# Mutating a helical minibinder against a bacterial four-helix bundle protein

The target was a bacterial four-helix bundle protein: MNNKNHKTKDNPLTQKADEIARLVYKTSKKFPKDELYDLTSQLRRAAVSIILNIIEGFARKGTKEYRNFLYISYGSLKETKYLLYFAHRENYLNTREYEEILNLTEEVGKMLWATIKTIEKKLNFQ

The starting design was a minibinder of 81 residues: DELVSEETRQRLLIAGYGILKLIKSLKEITDDEEKKEKFEELEKRISEIIEEVEDPELKSSEVAKVYEKMKDIISEIKEVV

The two are predicted to dock like this:
Amino acid sequence: MNNKNHKTKDNPLTQKADEIARLVYKTSKKFPKDELYDLTSQLRRAAVSIILNIIEGFARKGTKEYRNFLYISYGSLKETKYLLYFAHRENYLNTREYEEILNLTEEVGKMLWATIKTIEKKLNFQ
Amino acid sequence: DELVSEETRQRLLIAGYGILKLIKSLKEITDDEEKKEKFEELEKRISEIIEEVEDPELKSSEVAKVYEKMKDIISEIKEVV
Repeated sequence: MNNKNHKTKDNPLTQKADEIARLVYKTSKKFPKDELYDLTSQLRRAAVSIILNIIEGFARKGTKEYRNFLYISYGSLKETKYLLYFAHRENYLNTREYEEILNLTEEVGKMLWATIKTIEKKLNFQ
Repeated sequence: DELVSEETRQRLLIAGYGILKLIKSLKEITDDEEKKEKFEELEKRISEIIEEVEDPELKSSEVAKVYEKMKDIISEIKEVV
């Protein structure tokens, strides 16, 4: 009678956010060396922050705090999108790479928004 | 002192395994040896916290300290990245 548990590593939101971070690291390895402590660092930190804020929300019992961390995560998502656009405009990312990561950010953004709205229904209805 | 509820235990485990998975992913993809060593230390620390949460004797009064330990690890991950 083995209910194969839904392990925490199977969370679709964090799984998709992890894919963003992994692609960012992979594609940013080829960024110019003089960007290592500027654009490369900022993009990687923004991408990882999407995940970290979701995870920090999981640890919170209060639904208000959980929602707040999801909004912070959404802010990190928007920062990631801006930095991807900038990297693409500088030709550090080709169009295929840019669109692949951008599509993942759109998926995660939809998931974050849906989760936020579910939580807000609980909070706003008392 | 009451034992932690199963709902609370599962929430802490979800967060703990999420942290562990992210650290393992970052270790795999970073090229910086100094950062890898810091992630290895963080991996050990979160693994110990997960064992603490899995302990059937975990008390409700201990949950706040577990949260603080996880928060400290999250902050340190941000600094290493």

The site lay mainly on target helices. A nonpolar strip of target residues, Val48, Ile51, Leu52, Ile55, Phe58 and Ala59, had Asp18, Arg22, Tyr25, Lys29 and Arg45 toward one end and the loop residues Arg60 and Lys61 at the other. The binder covered this strip with its first and third helices and also reached the target's N-terminal loop.

Every structure and binding outcome described here was computed, and none was measured. Each variant was made from the working design, the best one found up to that point, and compared with it.

## Lysine in place of Arg11

Arg11, in the binder's first helix, lay against target Phe58 and Lys61. With lysine there, predicted binding dropped. The new side chain only grazed those residues despite keeping the positive charge, suggesting that arginine's reach and flat guanidinium group mattered. The starting sequence remained the working design.

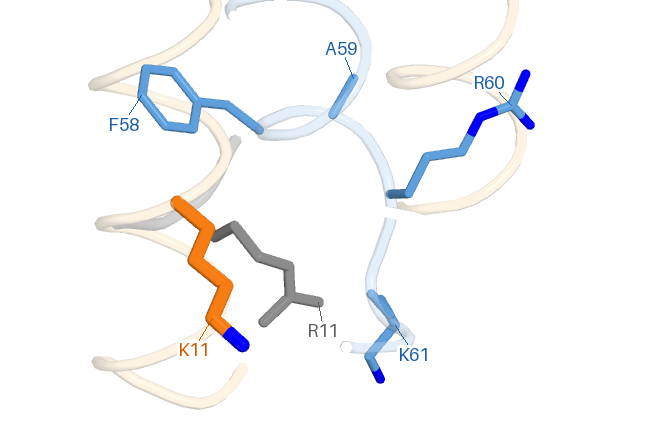
Lysine (orange) in place of binder Arg11 (gray), with target Phe58, Ala59, Arg60 and Lys61 in blue. Throughout, dashed lines are the polar contacts of just the one model drawn; the discussion ignores those that don't recur across predictions.

## Asparagine in place of Ser25 and valine in place of Ile29

In the binder's first helix, Ser25 hydrogen-bonded to target Asp18 and Arg22, while Ile29 rested on target Arg22 and Tyr25. Carrying both mutations, the binder formed a weaker modelled interaction than the working design.

Asn25 kept the bond to target Asp18, and Val29 met target Tyr25 and made a backbone hydrogen bond to target Lys29. Neither engaged target Arg22, which also lost its salt bridge to binder Glu28. Releasing that arginine was a plausible cause, though neither mutation was tested alone.

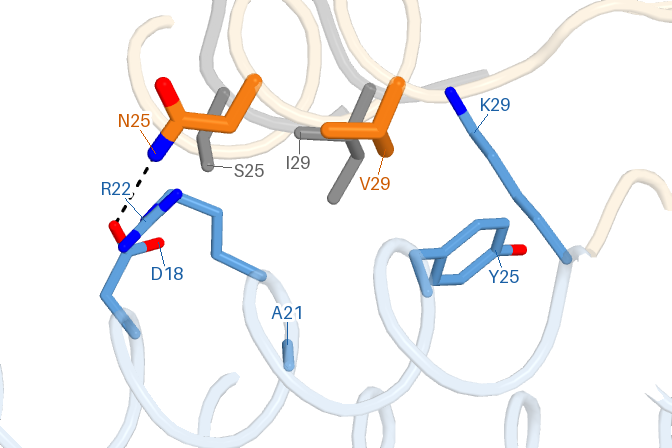
Asparagine in place of Ser25 and valine in place of Ile29, near target Asp18, Arg22, Tyr25 and Lys29.

## Tyrosines in place of Lys71 and Ile77

In the binder's third helix, Lys71 sat near the like charge of target Arg60, and Ile77 touched target Leu52. The double tyrosine variant was predicted to be a much weaker binder than the working design.

Tyr71 lay against target Glu56, and Tyr77 reached target Val48 as well as Leu52. These contacts did not explain the loss, although the large rings may have been hard to accommodate.

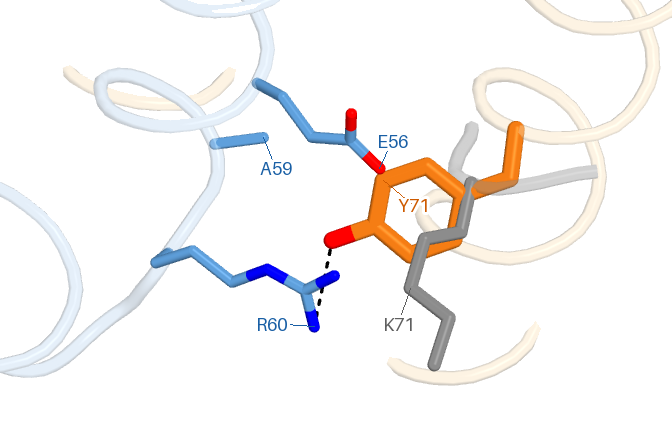
Tyrosine in place of Lys71, beside target Glu56, Ala59 and Arg60.

## Methionine in place of Arg11

This mutation put an uncharged, flexible chain where binder Arg11 had met target Phe58 and Lys61. Its predicted effect was a looser hold on the target. Met11 made only glancing contact with those residues and target Ala59, and the distant salt bridge from binder Asp31 to target Lys29 disappeared. Like lysine, methionine apparently could not reproduce arginine's packing.

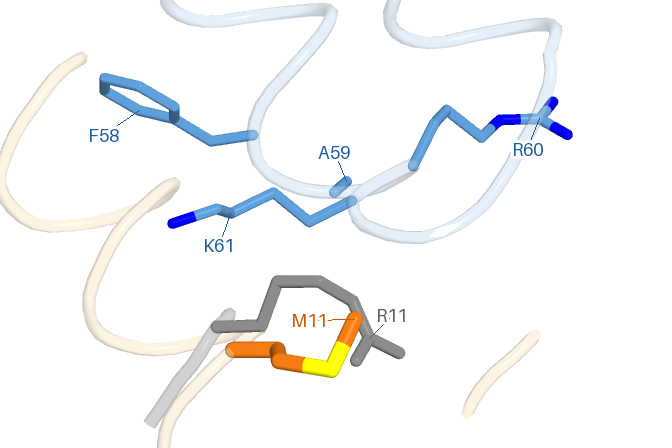
Methionine in place of Arg11, beside target Phe58, Ala59 and Lys61.

## Lysines in place of Arg11 and Leu22

Binder Arg11 contacted target Phe58 and Lys61, while Leu22, farther along the first helix, sat on target Ile51 and Leu52. The pair amounted to a large downgrade in predicted binding.

No reliable bound arrangement emerged, so the new contacts could not be read. Since Lys11 alone had cost less, the added damage probably came from placing a charge against the nonpolar strip, where it would have to shed water without compensation.

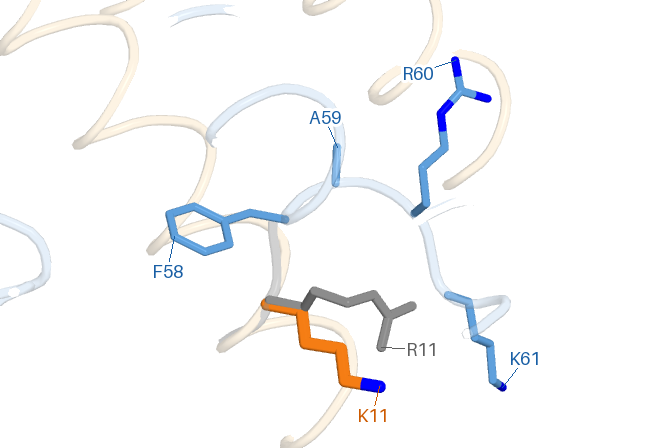
Lysine in place of Arg11 near target Phe58 and Lys61, with the variant superimposed on the working design's pose.

## Lysine in place of Glu28

Glu28, late in the binder's first helix, formed a salt bridge with target Arg22. Modelling suggested that, upon this charge reversal, the binder lost affinity. Lys28 found no lasting partner, and binder Ser25 lost its hydrogen bond to target Asp18. The missing salt bridge was the simplest explanation.

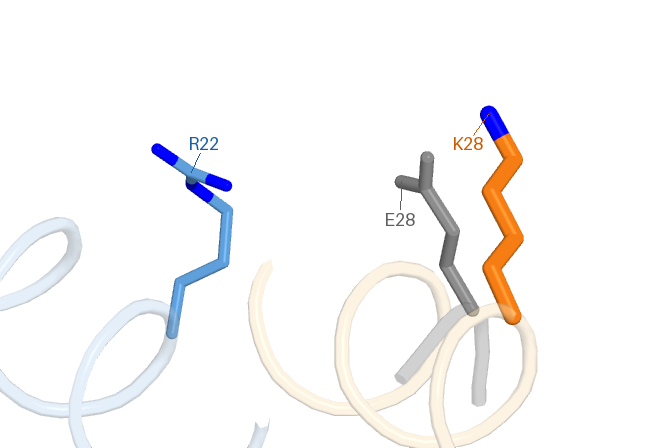
Lysine in place of Glu28, with target Arg22.

## Valine in place of Arg11 and isoleucine in place of Leu26

Binder Arg11 leaned on target Phe58 and Lys61, and Leu26, in the same helix, on target Tyr25 and Val48. Given these mutations, computed binding dropped sharply.

Val11 scarcely reached arginine's former partners, Ile26 kept only target Tyr25, and binder Ser25 lost its hydrogen bonds to the target. Both new side chains branch close to the backbone, which may have limited their reach or disturbed the helix.

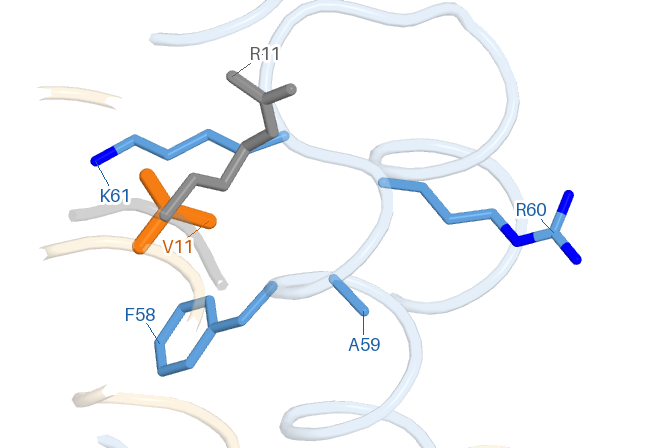
Valine in place of Arg11, beside target Phe58 and Lys61.

## Glutamate in place of Ser25 and leucine in place of Ile74

Binder Ser25 bonded to target Asp18 and Arg22, and Ile74, in the third helix, lay on target Leu52 and Glu56. Carrying this pair, the binder formed a far weaker predicted interaction than the working design.

Leu74 kept those contacts and added target Ile55. Glu25, however, brought a negative charge close to target Asp18, and binder Glu28 lost its salt bridge. Repulsion seemed the likelier cause, but the two mutations were not separated.

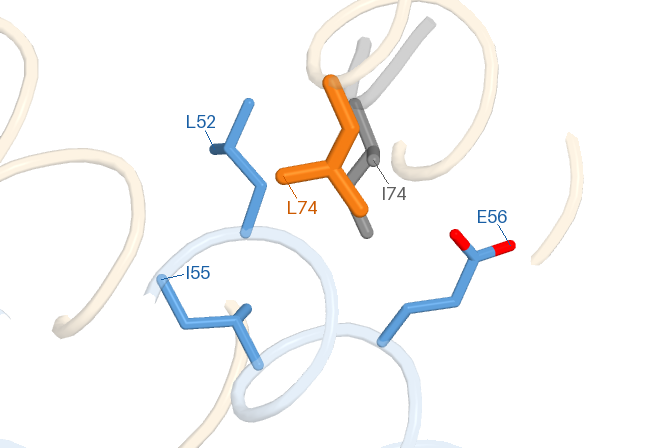
Leucine in place of Ile74, among target Leu52, Ile55 and Glu56.

## Glutamates in place of Lys21 and Asp31

Lys21, in the binder's first helix, lay against target Lys9 and hydrogen-bonded to its backbone. Asp31, in the following loop, paired with target Lys29. This variant was about the same as the working design in predicted binding and was not carried forward.

Glu21 hydrogen-bonded to target Thr8, while Glu31 hardly met target Lys29. Either the original contacts contributed little, or gains and losses cancelled.

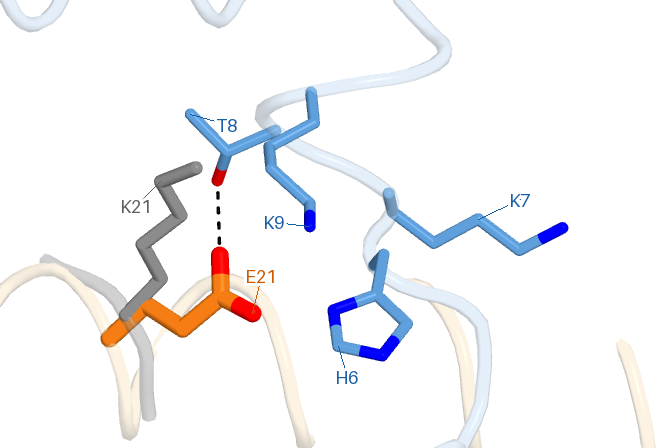
Glutamate in place of Lys21, beside target His6, Lys7, Thr8 and Lys9.

## Glycine in place of Lys78

Lys78, in the binder's third helix, touched target Leu52 and made a backbone hydrogen bond to target Arg45. Removing its side chain left the modelled hold much looser. The hydrogen bond survived, but the contact with target Leu52 did not. Lysine's carbon chain probably supplied useful packing, and glycine may also have frayed the helix end.

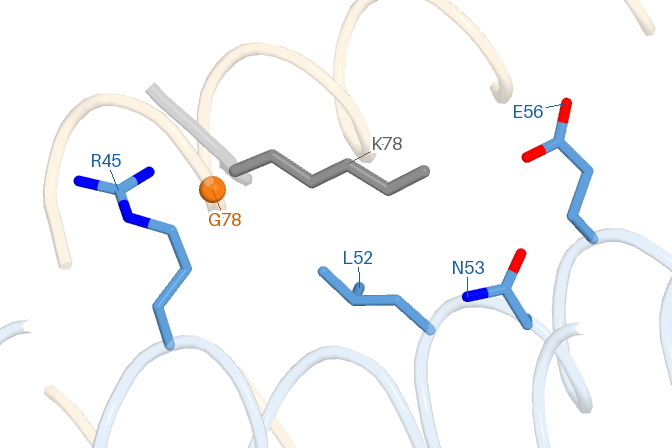
Glycine in place of Lys78, near target Arg45 and Leu52.

## Valine in place of Glu28

Here a small nonpolar residue replaced the binder glutamate that paired with target Arg22. The mutation was a large downgrade to computed binding. Val28 made no persistent target contact, and binder Ser25 lost its bonds to target Asp18 and Arg22.

Both replacements for Glu28 had thus removed the salt bridge and fared worse. Valine's poorer fit to helical backbones may explain why it cost more than lysine.

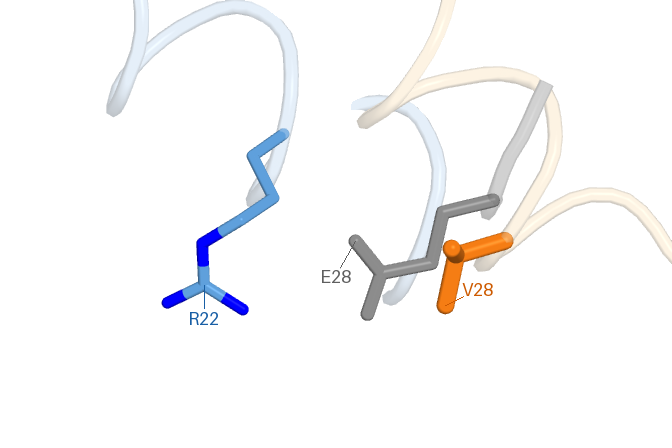
Valine in place of Glu28, with target Arg22.

## Histidine in place of Leu26 and phenylalanine in place of Ile29

Binder Leu26 touched target Tyr25 and Val48, and binder Ile29 touched target Arg22 and Tyr25. Modelling suggested that, with both replaced, the binder lost much of its affinity.

His26 retained only target Tyr25. Phe29 kept isoleucine's partners and added a backbone hydrogen bond to target Lys29, whose salt bridge with binder Asp31 vanished. A polar ring at a nonpolar contact, crowding around the target tyrosine, or both could have been responsible.

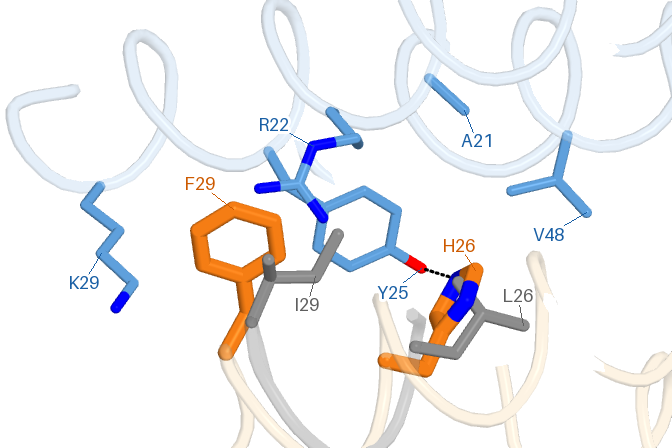
Histidine in place of Leu26 and phenylalanine in place of Ile29, near target Arg22, Tyr25, Lys29 and Val48.

## Leucine in place of Ile77

Ile77, in the binder's third helix, rested on target Leu52. Given leucine at this position, predicted binding rose, and the variant became the working design.

Leu77 touched the same residue. Elsewhere, binder Ile29 gained target Lys26 and binder Thr30 gained target Tyr25, while contacts with target Thr8, Asp18 and Ile51 were lost. This exchange offered no clear explanation, but leucine's shape and preference for helices may have seated the binder better.

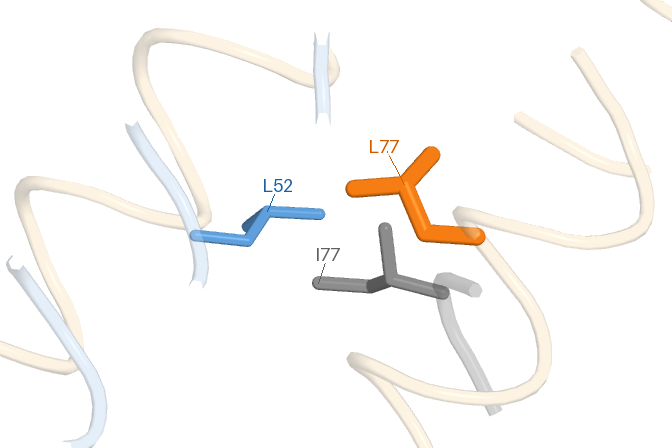
Leucine in place of Ile77, with target Leu52.

## Aspartate in place of Thr8

In the new working design, binder Thr8, early in the first helix, touched target Lys61. Carrying aspartate there, the binder formed a weaker predicted interaction. Asp8 made a salt bridge with that lysine, but binder Arg11 came away from target Phe58. The new ion pair may have been worth less than the packing it displaced.

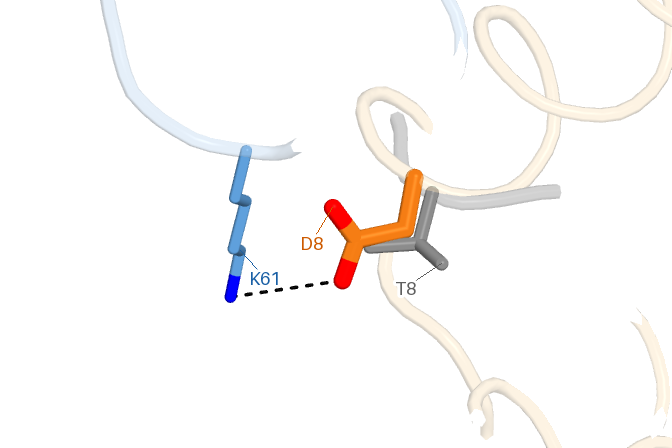
Aspartate in place of binder Thr8, with target Lys61.

## Valine in place of Ile14 and serine in place of Leu22

In the binder's first helix, Ile14 now contacted target Lys7 and Phe58, and Leu22 contacted target Leu52. This variant was computed to be a far weaker binder than the working design.

Val14 kept the same partners, whereas Ser22 only brushed target Asp18, Ile51, Leu52 and Ile55. As in the earlier variant containing Lys22, the loss of nonpolar packing at position 22 was a likely cause, although neither variant isolated it.

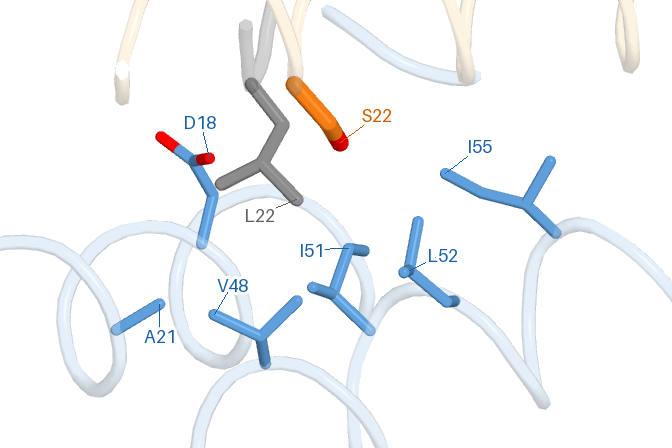
Serine in place of Leu22, near target Asp18, Ile51, Leu52 and Ile55.

## Phenylalanine in place of Ile14 and asparagine in place of Tyr17

Binder Ile14 lay against target Lys7 and Phe58, while Tyr17, one turn along, met target Lys4 and Asn5. The predicted effect of these mutations was a tighter hold, and both joined Leu77 in the working design.

Phe14 contacted target Thr8, Asn11, Thr14 and Phe58, and Asn17 only grazed target Lys7. The ring plausibly filled space between the target's N-terminal loop and its helices, but removing the tyrosine may also have helped.

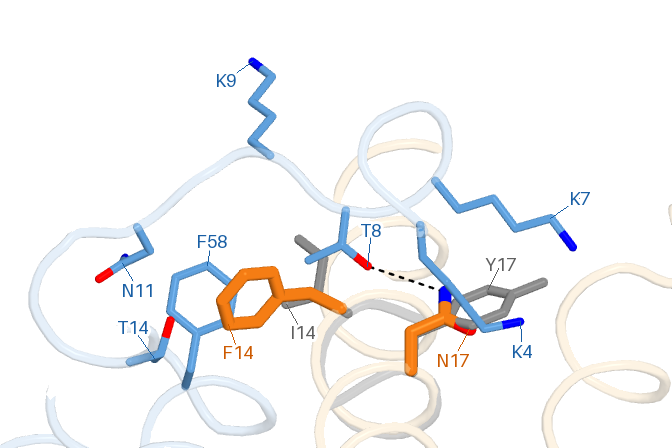
Phenylalanine in place of Ile14 and asparagine in place of Tyr17, near target Lys7, Thr8, Asn11, Thr14 and Phe58.

## Aspartate in place of Lys78

Binder Lys78 now lay along target Ser49 and Leu52, with its backbone hydrogen bond to target Arg45 intact. Aspartate proved a large downgrade to predicted binding. Asp78 lost that bond and the contact with target Leu52, and only skimmed target Arg45 and Ser49. Together with the glycine result, this suggested that a long, helix-favoring side chain mattered more than a charge complementary to the arginine.

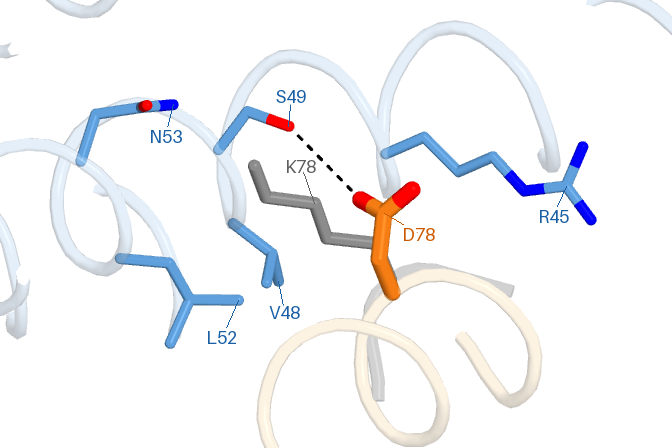
Aspartate in place of Lys78, near target Arg45, Ser49 and Leu52.

## Tyrosine in place of Lys71

Binder Lys71 still sat close to the positive charge of target Arg60. Modelling suggested that, with tyrosine as the only mutation, the binder lost affinity. Tyr71 removed the pairing of like charges and rested on target Glu56, so the contacts did not account for the result.

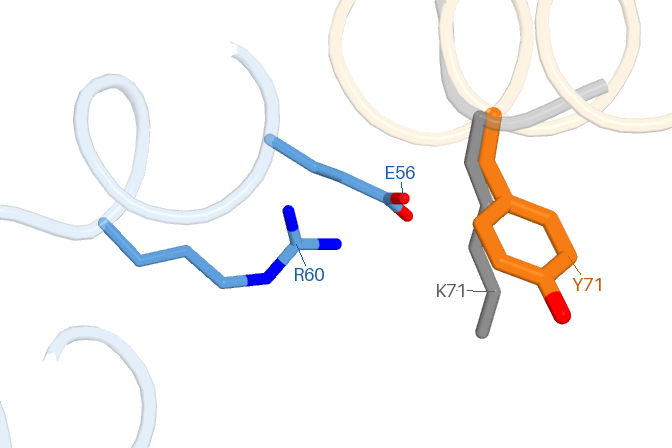
Tyrosine in place of Lys71, with target Glu56 and Arg60.

## Tyrosine in place of Asp31 and isoleucine in place of Tyr67

The binder's loop residue Asp31 paired with target Lys29, and Tyr67, in its third helix, covered target Ala59 and Arg60. Given both mutations, predicted binding fell steeply.

Each new side chain made only marginal contact with the former partners. Because an earlier variant had lost the Asp31 salt bridge at little net cost, removal of the Tyr67 ring was the more likely, though unproven, cause.

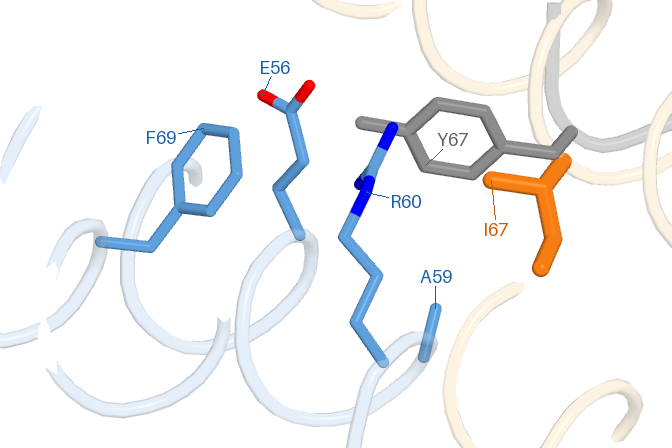
Isoleucine in place of Tyr67, near target Glu56, Ala59 and Arg60.

## The final design

The best design carried phenylalanine in place of Ile14, asparagine in place of Tyr17 and leucine in place of Ile77. It was predicted to bind far better than the starting design, and its interface was modelled with confidence.

Its sequence was: DELVSEETRQRLLFAGNGILKLIKSLKEITDDEEKKEKFEELEKRISEIIEEVEDPELKSSEVAKVYEKMKDIISELKEVV

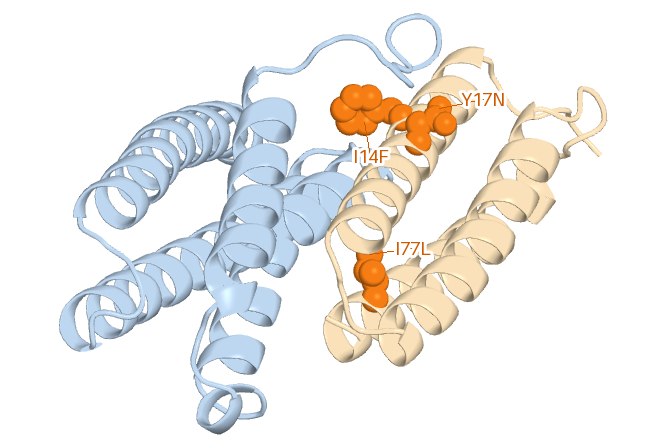
The final complex, with the target in pale blue, the binder in pale orange and the side chains that differ from the start as orange spheres.

## What this target wants from a binder

The predictions favored aliphatic side chains over the target's nonpolar strip. Binder Leu22, Ile74, Leu77 and the long chain of Lys78 gathered around target Leu52, and binder Ile19 met target Ile55. Larger, flatter groups suited the end near target Phe58: arginine at binder position 11, phenylalanine at 14 together with asparagine at 17, and tyrosine at 67. At the other end, the models favored binder Leu26 and Ile29 against target Tyr25, with a small serine at binder position 25 and glutamate at 28 near target Arg22, although that salt bridge was absent from the final model.

The predictions argued against replacing binder Arg11 or Glu28, shortening Lys78, or introducing aspartate at position 8 or tyrosine at 71. Paired mutations also cautioned against charged or polar residues at binder position 22 and an acid facing target Asp18. Adding a salt bridge or removing an apparent repulsion did not by itself improve predicted binding. The favored variants instead adjusted nonpolar shape while leaving the binder's charges in place.